The target is a bacterial DnaJ domain-containing protein.

Target sequence: KESEQIKIDKAYKLLNVSQGEELSEIKKRFKKLLYKYHPDRVYNQGQEVVDKYTLTFQSIQAAFETIQADKSTQTTLRAS

Starting antibody Fv, numbered sequentially along each chain: VH: QVQLVQSGAEVKKPGSSVKVSCKASGGSLSKYFVSWVRQAPGQGLEWMGGITPKYNITNYAQKFQGRVTITADESSAYMELSSLRSEDTAVYYCATGDTNYINGPLEYWGQGTLVTVSS VL: DIQMTQSPSTLSASVGDRVTITCRASQNVYAALAWYQQKPGKAPNLLIYKASTLQTGVPSRFSGSGSGTEFTLTISSLQPDDLATYYCQQYDDPSTFGQGTKVEVK

This is the structural model for those sequences.
């Protein structure tokens, strides 16, 4: 219970979006962040930088997946 | 490794639309992004757009914005080009790679689909 | 869209020659650059990605260099199997191909 709501809150914070924003707007932010942190951008800057970008990229993906699931639950509850 | 199998050749009249499919052999597109690249006879490669199926995120080249629609389901991606002209006669490729969910180099290519636009 | 300009458009060379092809981007694409080889009637094959990383199975006579806006593909000793058209591709935002360089036998 604690870890799930904390995980959800952290996901929205990581993407710098509010929980009230529509998924379509959140997707735009997500897309920009994935391009910004693509590890191939920094391949020539040393393994330490590449690793940092890779972890950030993966964190952004996980956050968006959490947000997608949260939005799907909200939609299902409203429709029922 | 993934194999991409595309739909067959098409002959179309000007003003119509074409939809080309691209199926991942025996699997899911959830770990891939898919790009559509065309090549007119004797010409170079032209990136048209792409999709990240897991997130349903699309991008289109400016030249094709408004005429192209790229979609996907779990095992296939689709590219639809509308308002066809003779200049759209080309081989259309789908292509993807193992860079997890967004953009990257194009390691795997479909066999190509010839679309001929003629009166 | 980012423009990618290859030079030369056509290159004539003999077997054994060192071949150099350049690709210039209209803006910084970092190291997000790939090179492809295409033979007539076939889909392109990936040669190099991340500007300088050789794809598995590609002969070591191929190499890539550069970052930012200027990139080079080098074939250290041209072989008959290397006669093809070569394309660069930026995949930083979102993707653009160069116009191609056709390598012919002299």
């Amino acid at each position: 219970k604690e870890s799930e709501q904390i995980k959800i809150d952290k996901a929205y914070k990581l993407l710098n979006v509010s929980q009230g924003e529509e998924l379509s707007e959140i997707k735009k932010r997500f897309k920009k962040l994935l391009y910004k942190y693509h590890p191939d951008r920094v391949y020539n800057q040393g393994q330490e930088v590449v690793d940092k970008y890779t972890l950030t990229f993966q964190s952004i993906q996980a956050a968006f997946e959490t947000i997608q699931a949260d939005k799907s639950t909200q939609t299902t509850l409203r429709a029922s | 490794q993934v194999q991409l199998v595309q739909s067959g050749a098409e002959v179309k009249k000007p003003g119509s639309s074409v939809k080309v499919s691209c199926k991942a052999s025996g699997g899911s597109l959830s770990k891939y992004f898919v790009s559509w690249v065309r090549q007119a006879p004797g010409q170079g490669l032209e990136w048209m757009g792409g999709i990240t199926p897991k997130y349903n995120i699309t991008n289109y080249a400016q030249k094709f914005q408004g005429r192209v629609t790229i979609t996907a389901d779990e095992s296939s991606a689709y590219m639809e080009l509308s308002s066809l002209r003779s200049e759209d006669t080309a081989v259309y490729y789908c292509a993807t790679g193992d860079t997890n969910y967004i953009n990257g180099p194009l390691e795997y290519w479909g066999q190509g689909t010839l679309v001929t636009v003629s009166s | 869209d980012i423009q990618m300009t290859q030079s030369p458009s056509t290159l004539s060379a003999s077997v054994g020659d060192r071949v150099t092809i350049t690709c210039r981007a209209s803006q910084n694409v970092y190291a997000a650059l790939a090179w492809y080889q295409q033979k007539p009637g076939k889909a392109p094959n990936l040669l190099i990605y991340k500007a300088s990383t050789l794809q598995t199975g590609v002969p070591s006579r191929f190499s890539g260099s550069g970052s930012g806006t200027e990139f080079t593909l080098t074939i250290s000793s041209l072989q008959p199997d290397d006669l093809a058209t070569y394309y660069c591709q930026q995949y930083d935002d979102p993707s653009t191909f160069g116009q191609g360089t056709k390598v012919e036998v002299k």

All structures and binding effects described here are predicted by computation rather than measured in a laboratory.

## Mutant 1

Problem: With H: and L: marking the antibody's heavy and light chains, and target residues left unprefixed, what does changing L:Lys50 to Leu in CDR-L2 do?

Solution: The change is computed to be strongly unfavorable. Lysine rests against Asp40 and Tyr43, whereas the leucine mutant has no reliable binding pose. Losing a positive charge near the acidic Asp40 may be the cause.

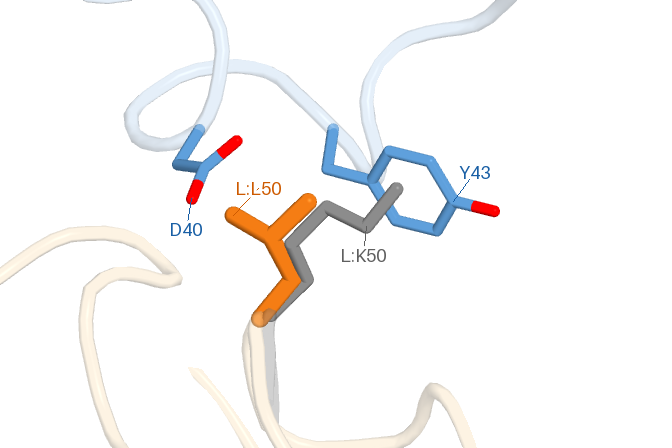
L:Lys50 to Leu, overlaid on the earlier pose near Asp40 and Tyr43, with the old side chain gray, the new one orange and target residues blue. Each close-up shows one of several predicted models, with close polar atoms joined by dashes; the text goes by what most predictions agree on, which may be fewer bonds.

## Mutant 2

Problem: How does the starting design respond to H:Tyr101 to Asn in CDR-H3 together with L:Lys50 to Trp?

Solution: The pair is computed to be highly unfavorable, and no convincing complex forms. H:Tyr101 has no stable target contact to lose, so suspicion falls on the bulky, uncharged tryptophan beside Asp40, though neither change is isolated.

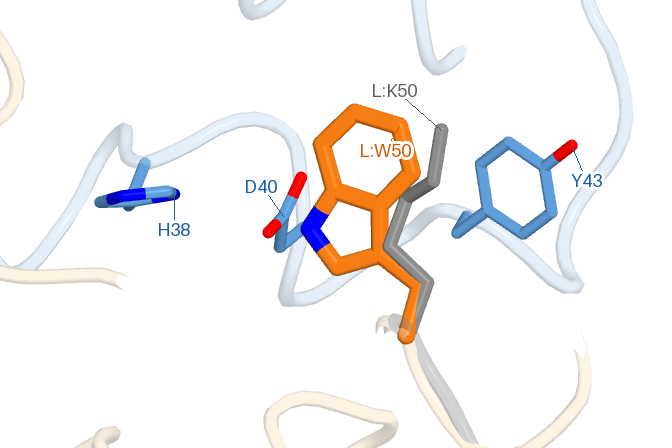
L:Lys50 to Trp, overlaid on the earlier pose near His38, Asp40 and Tyr43.

## Mutant 3

Problem: What follows from H:Thr58 to Tyr in CDR-H2 plus L:Lys50 to Tyr?

Solution: The computed effect is again strongly unfavorable, with the pose left uncertain. H:Thr58 hydrogen-bonds to Lys31 through the backbone, which a new side chain could in principle preserve. The lost lysine may matter more, but either change could contribute.

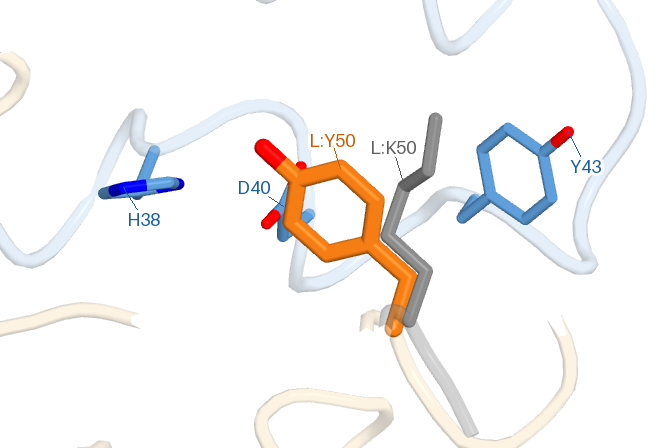
L:Lys50 to Tyr, overlaid on the earlier pose near His38, Asp40 and Tyr43.

## Mutant 4

Problem: What about L:Ala32 to Leu in CDR-L1 with L:Tyr91 to Leu in CDR-L3?

Solution: This mutant is computed to be neutral, so the starting design stays. Alanine only grazes Asp40, while L:Leu32 packs against Asp40 and Arg41. L:Leu91 gives up tyrosine's packing and hydrogen bond with Asp40 and merely brushes Tyr35. The gain and loss plausibly cancel.

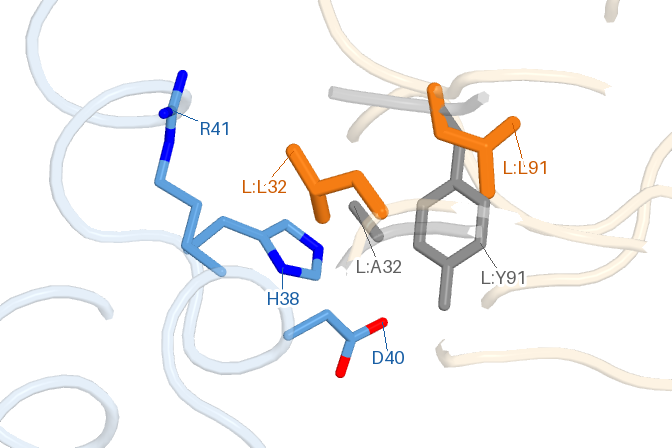
L:Ala32 to Leu and L:Tyr91 to Leu, with His38, Asp40 and Arg41.

## Mutant 5

Problem: How do H:Tyr55 to Ile in CDR-H2 and H:Ile102 to Leu in CDR-H3 fare?

Solution: Together they are computed to be very unfavorable, leaving no dependable pose. H:Tyr55 lies against Phe30, Phe64 and Glu65 and hydrogen-bonds to Glu65, a dual role that isoleucine's side chain cannot fill. That seems the likelier loss, although H:Ile102, which packs against Leu34 and Tyr35, also changes.

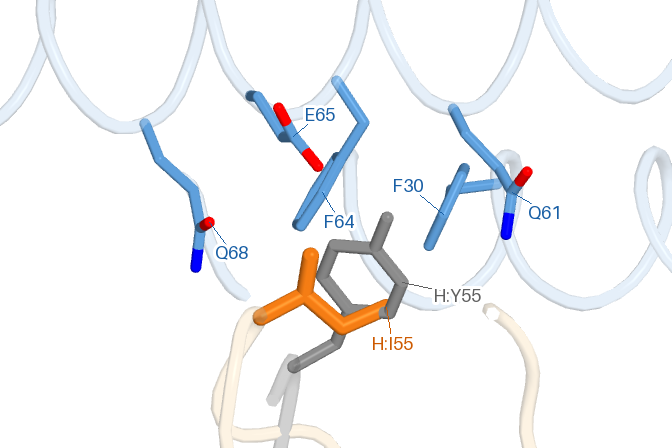
H:Tyr55 to Ile, with Phe30, Phe64 and Glu65.

## Mutant 6

Problem: What happens with H:Ile57 to Met in CDR-H2 and L:Tyr91 to Phe?

Solution: The computed outcome is essentially unchanged, and neither change is kept. Methionine retains isoleucine's contacts with Phe30 and Lys31 and also reaches Lys27. Phenylalanine, lacking the hydroxyl, loses the hydrogen bond to Asp40 and most of the packing there. As in mutant 4, that bond appears dispensable.

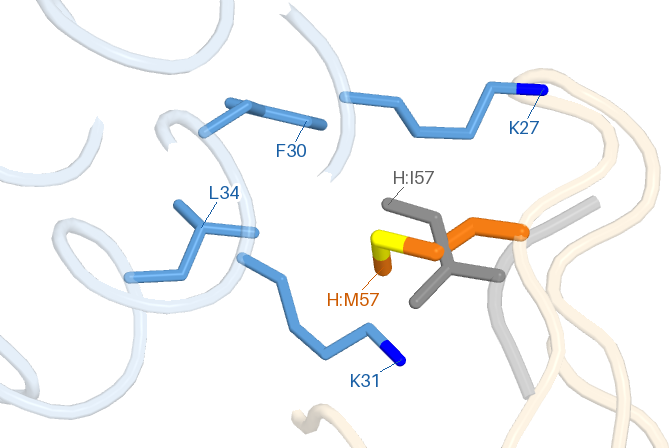
H:Ile57 to Met, with Lys27, Phe30, Lys31 and Leu34.

## Mutant 7

Problem: What does L:Ala31 to Ile in CDR-L1 do on its own?

Solution: It is computed to be favorable, and this mutant becomes the best design so far. Alanine only skims Asp40, Arg41, Tyr43 and Asn44, whereas the larger isoleucine packs against Asp40 and Tyr43, probably filling spare room. The pose also shifts: H:Tyr101 meets Leu34 and Phe57, H:Tyr55 gains a backbone hydrogen bond to Gln68, and H:Ile102 leaves Leu34 and Tyr35.

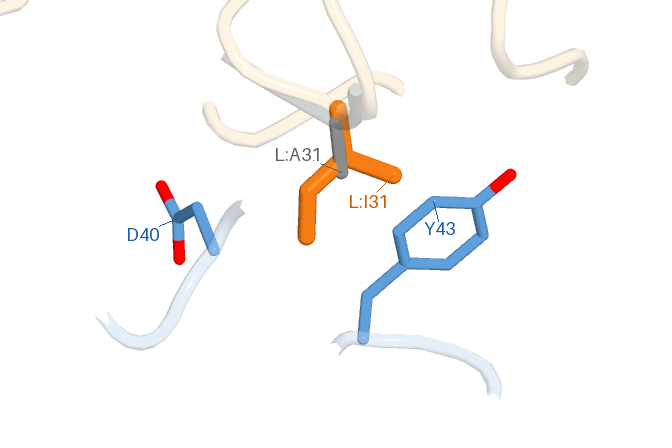
L:Ala31 to Ile, with Asp40 and Tyr43, and the old binder overlaid on the new pose.

## Mutant 8

Problem: With L:Ile31 in place, what comes of H:Ile57 to Trp and H:Ile102 to Glu?

Solution: The combination is computed to be strongly unfavorable. Glutamate adds a salt bridge to isoleucine's packing on Lys31, and tryptophan trades contact with Lys27 for Leu34. Nearby, however, H:Tyr55 loses its packing on Glu65 and its bond to Gln68, and H:Asn56 loses its backbone bond to Lys27. The large ring may displace CDR-H2, outweighing the new charge pair.

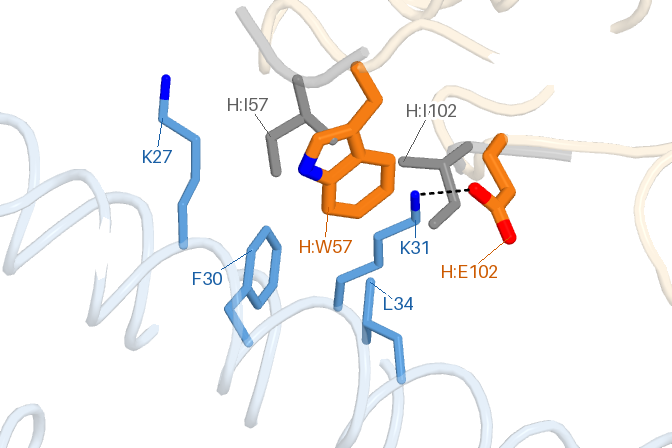
H:Ile57 to Trp and H:Ile102 to Glu, with Lys27, Phe30, Lys31 and Leu34.

## Mutant 9

Problem: How does the best design so far take H:Tyr55 to Arg plus L:Tyr30 to Lys in CDR-L1?

Solution: These changes are computed to be severely unfavorable, and no credible pose emerges. Arginine could pair with Glu65 but is probably a poor substitute for a ring against Phe30 and Phe64. L:Tyr30 hydrogen-bonds to Arg41 and packs against Arg41 and Tyr43, so lysine there may meet a like charge. Either could be responsible.

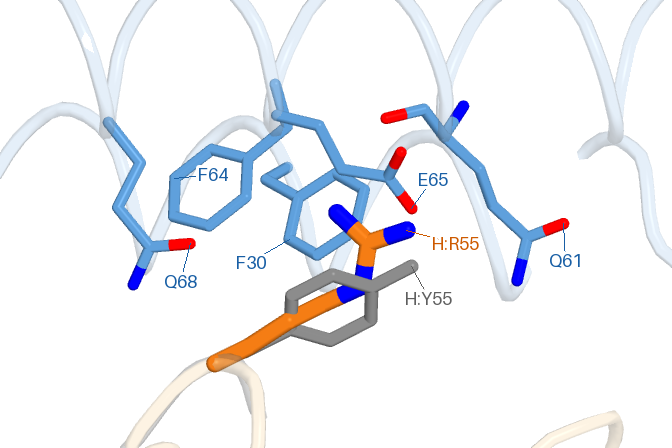
H:Tyr55 to Arg, overlaid on the earlier pose near Phe30, Phe64 and Glu65.

## Mutant 10

Problem: What is the effect of L:Ile31 to Ser?

Solution: Serine is computed to be unfavorable, so isoleucine stays. The small polar side chain hydrogen-bonds to Asn44 but gives up the packing against Asp40 and Tyr43, and several heavy-chain contacts revert to their starting pattern. With alanine also inferior, this position seems to reward nonpolar bulk.

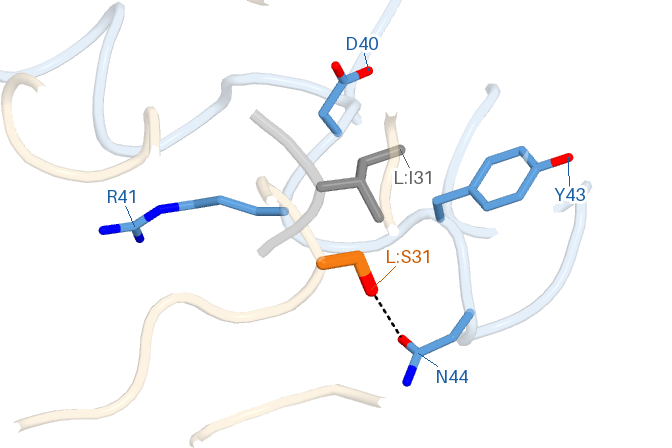
L:Ile31 to Ser, with Asp40, Arg41, Tyr43 and Asn44.

## Mutant 11

Problem: In the shifted pose, what does L:Lys50 to His do?

Solution: Histidine is computed to be strongly unfavorable, with no trustworthy pose. Lysine now only grazes Asp40, so direct contacts do not explain the damage. Its charge may act at a distance, which mostly neutral histidine, like leucine, would not reproduce.

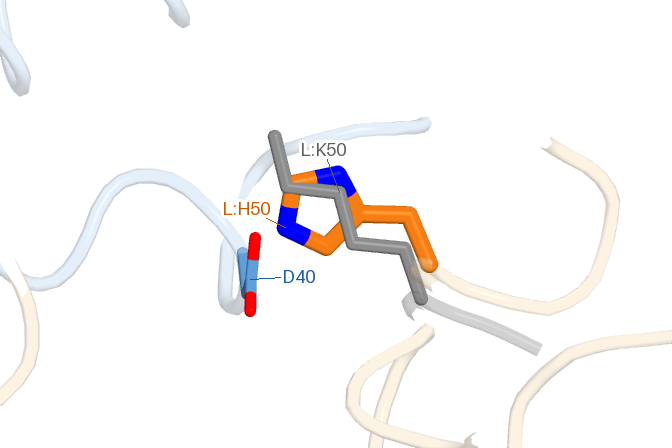
L:Lys50 to His, with Asp40.

## Mutant 12

Problem: What results from pairing H:Tyr101 to Phe with L:Lys50 to Tyr?

Solution: The result is computed to be highly unfavorable, and the binder has no settled placement. H:Tyr101 packs against Leu34, His38 and Phe57, which phenylalanine should also manage. The pattern so far points to the loss of L:Lys50, without clearing the other change.

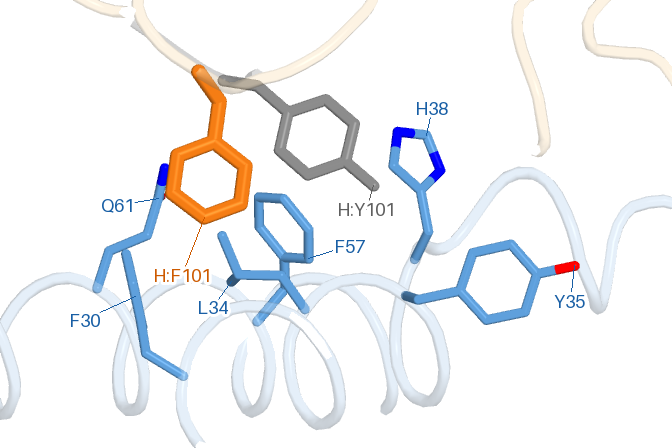
H:Tyr101 to Phe, overlaid on the earlier pose near Leu34, His38 and Phe57.

## Mutant 13

Problem: How do H:Asn56 to Tyr and H:Asn59 to Ile, both in CDR-H2, turn out?

Solution: This pair is computed to be unfavorable. H:Tyr56 keeps the backbone hydrogen bond to Lys27, while H:Ile59 replaces a hydrogen bond to Lys31 with packing. H:Ile57 also loses contact with these lysines, suggesting that the bulkier, less polar side chains unsettle the loop.

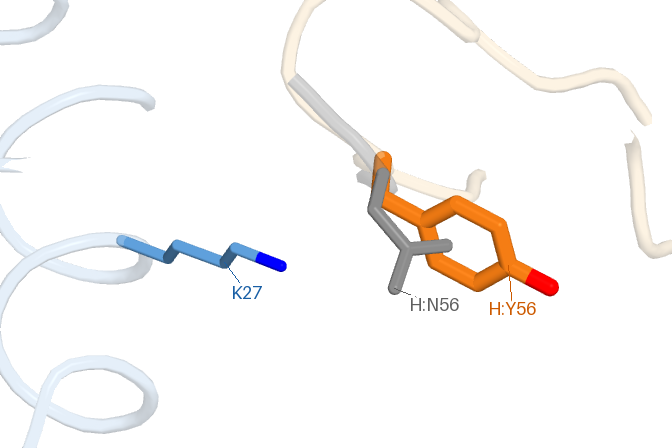
H:Asn56 to Tyr, with Lys27.

## Mutant 14

Problem: How do H:Asn56 to Asp and L:Ala32 to Ser turn out?

Solution: The pair is computed to be favorable, and both changes join the best design so far. Aspartate, about the size of asparagine, keeps the backbone bond to Lys27 and adds a salt bridge with it. Serine just brushes Asp40, where alanine had no stable contact. The charge pair is the likelier source of the gain, though it is not tested alone.

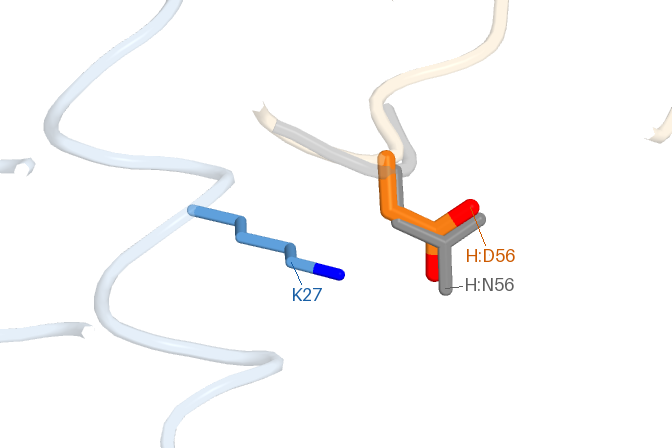
H:Asn56 to Asp, with Lys27.

## Mutant 15

Problem: Building on that, what do H:Phe33 to Ser in CDR-H1 and H:Ile102 to Leu do?

Solution: They are computed to be favorable and are carried into the best design so far. Neither phenylalanine nor serine at H:33 steadily touches the target, and leucine swaps isoleucine's packing on Lys31 and Leu34 for a glancing contact with Lys31. The benefit seems indirect, perhaps through CDR-H3 resettling: H:Asn100 now packs against Phe57 and hydrogen-bonds to Gln61 and, through the backbone, to His38. Neither change can take sole credit.

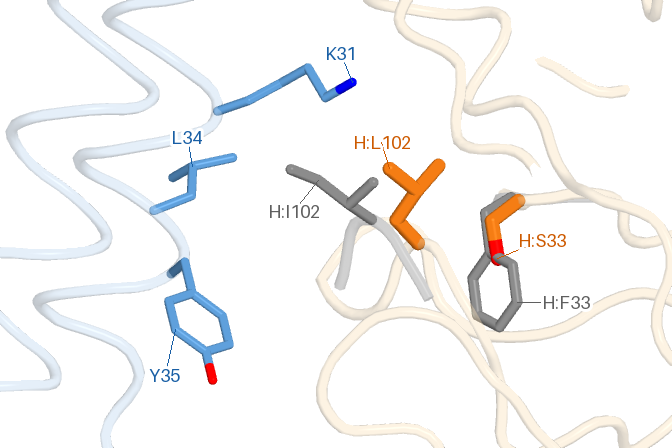
H:Ile102 to Leu and H:Phe33 to Ser, with Lys31, Leu34 and Tyr35.

## Mutant 16

Problem: What follows from H:Tyr101 to Lys with L:Asp93 to Asn in CDR-L3?

Solution: The computed effect is unfavorable. By now H:Tyr101 packs against His38 and Asp40 and hydrogen-bonds to Asp40. Lysine lies against His38 and Phe57 instead, forming no salt bridge with Asp40, while H:Asn100 loses its hold on His38 and Phe57. L:Asn93 touches Tyr35 just as aspartate does, so the disturbance in CDR-H3 is the likelier cause.

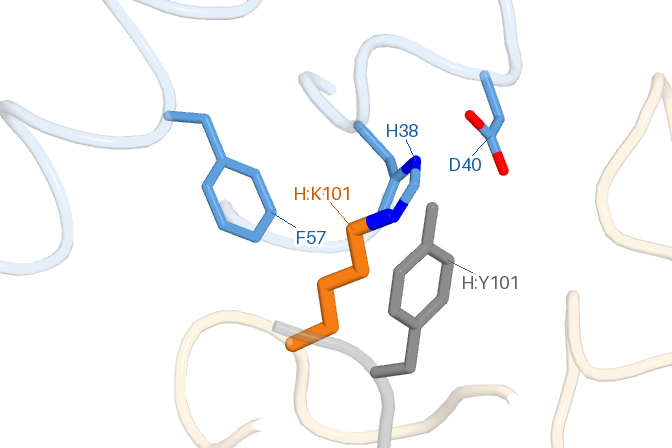
H:Tyr101 to Lys, with His38, Asp40 and Phe57.

## Mutant 17

Problem: What does H:Ser30 to Asn in CDR-H1 do?

Solution: The change is computed to be neutral and is not kept. Neither small polar residue makes a lasting contact with the target, which probably explains the indifference.

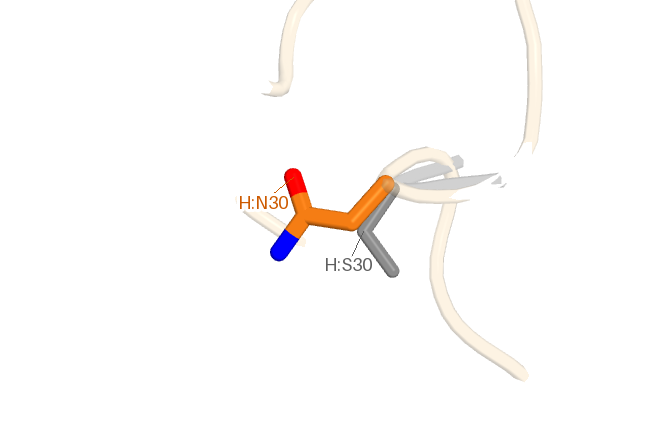
H:Ser30 to Asn, with no target residue close enough to draw.

## What the target favors

The best design overall is mutant 15, computed to be far more favorable than the start, with a confidently predicted interface. It carries H:Phe33 to Ser, H:Asn56 to Asp, H:Ile102 to Leu, L:Ala31 to Ile and L:Ala32 to Ser.

Final sequence: VH: QVQLVQSGAEVKKPGSSVKVSCKASGGSLSKYSVSWVRQAPGQGLEWMGGITPKYDITNYAQKFQGRVTITADESSAYMELSSLRSEDTAVYYCATGDTNYLNGPLEYWGQGTLVTVSS VL: DIQMTQSPSTLSASVGDRVTITCRASQNVYISLAWYQQKPGKAPNLLIYKASTLQTGVPSRFSGSGSGTEFTLTISSLQPDDLATYYCQQYDDPSTFGQGTKVEVK

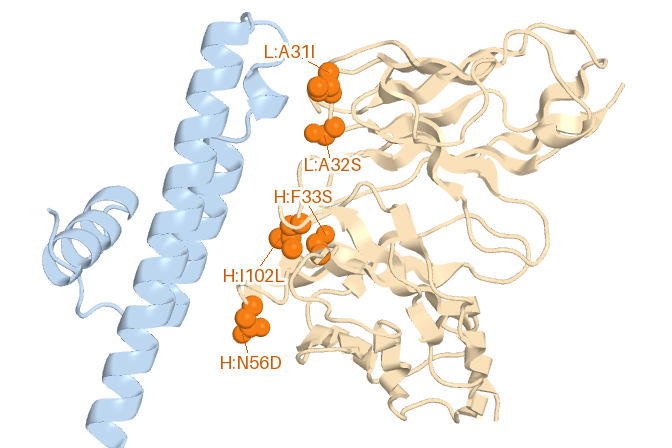
The whole final complex, with the target pale blue, the binder pale orange and side chains that differ from the start as orange spheres.

Along the target's helices, the predictions favor a CDR-H2 that combines packing with complementary charges. H:Tyr55 sets a ring against Phe30 and Phe64 and hydrogen-bonds to Glu65, flanked by positive H:Lys54 pairing with Glu65 and negative H:Asp56 pairing with Lys27. A medium-sized nonpolar residue at H:57 covers Phe30 and Lys31. In CDR-H3, polar H:Asn100 and aromatic H:Tyr101 engage His38, Asp40, Phe57 and Gln61.

On the light chain, they favor nonpolar bulk at L:31 against Asp40 and Tyr43, with L:Tyr30 beside Arg41 and L:Asp92 and L:Asp93 against Tyr35. Lysine is preferred at L:50 despite its sparse contacts, while L:91 and H:30 appear tolerant.

The predictions argue against replacing L:Lys50 or shrinking L:Ile31. On evidence from paired changes only, they also discourage removing H:Tyr55 or H:Tyr101, placing large rings at H:56 or H:57, and gaining a salt bridge at the expense of neighboring contacts.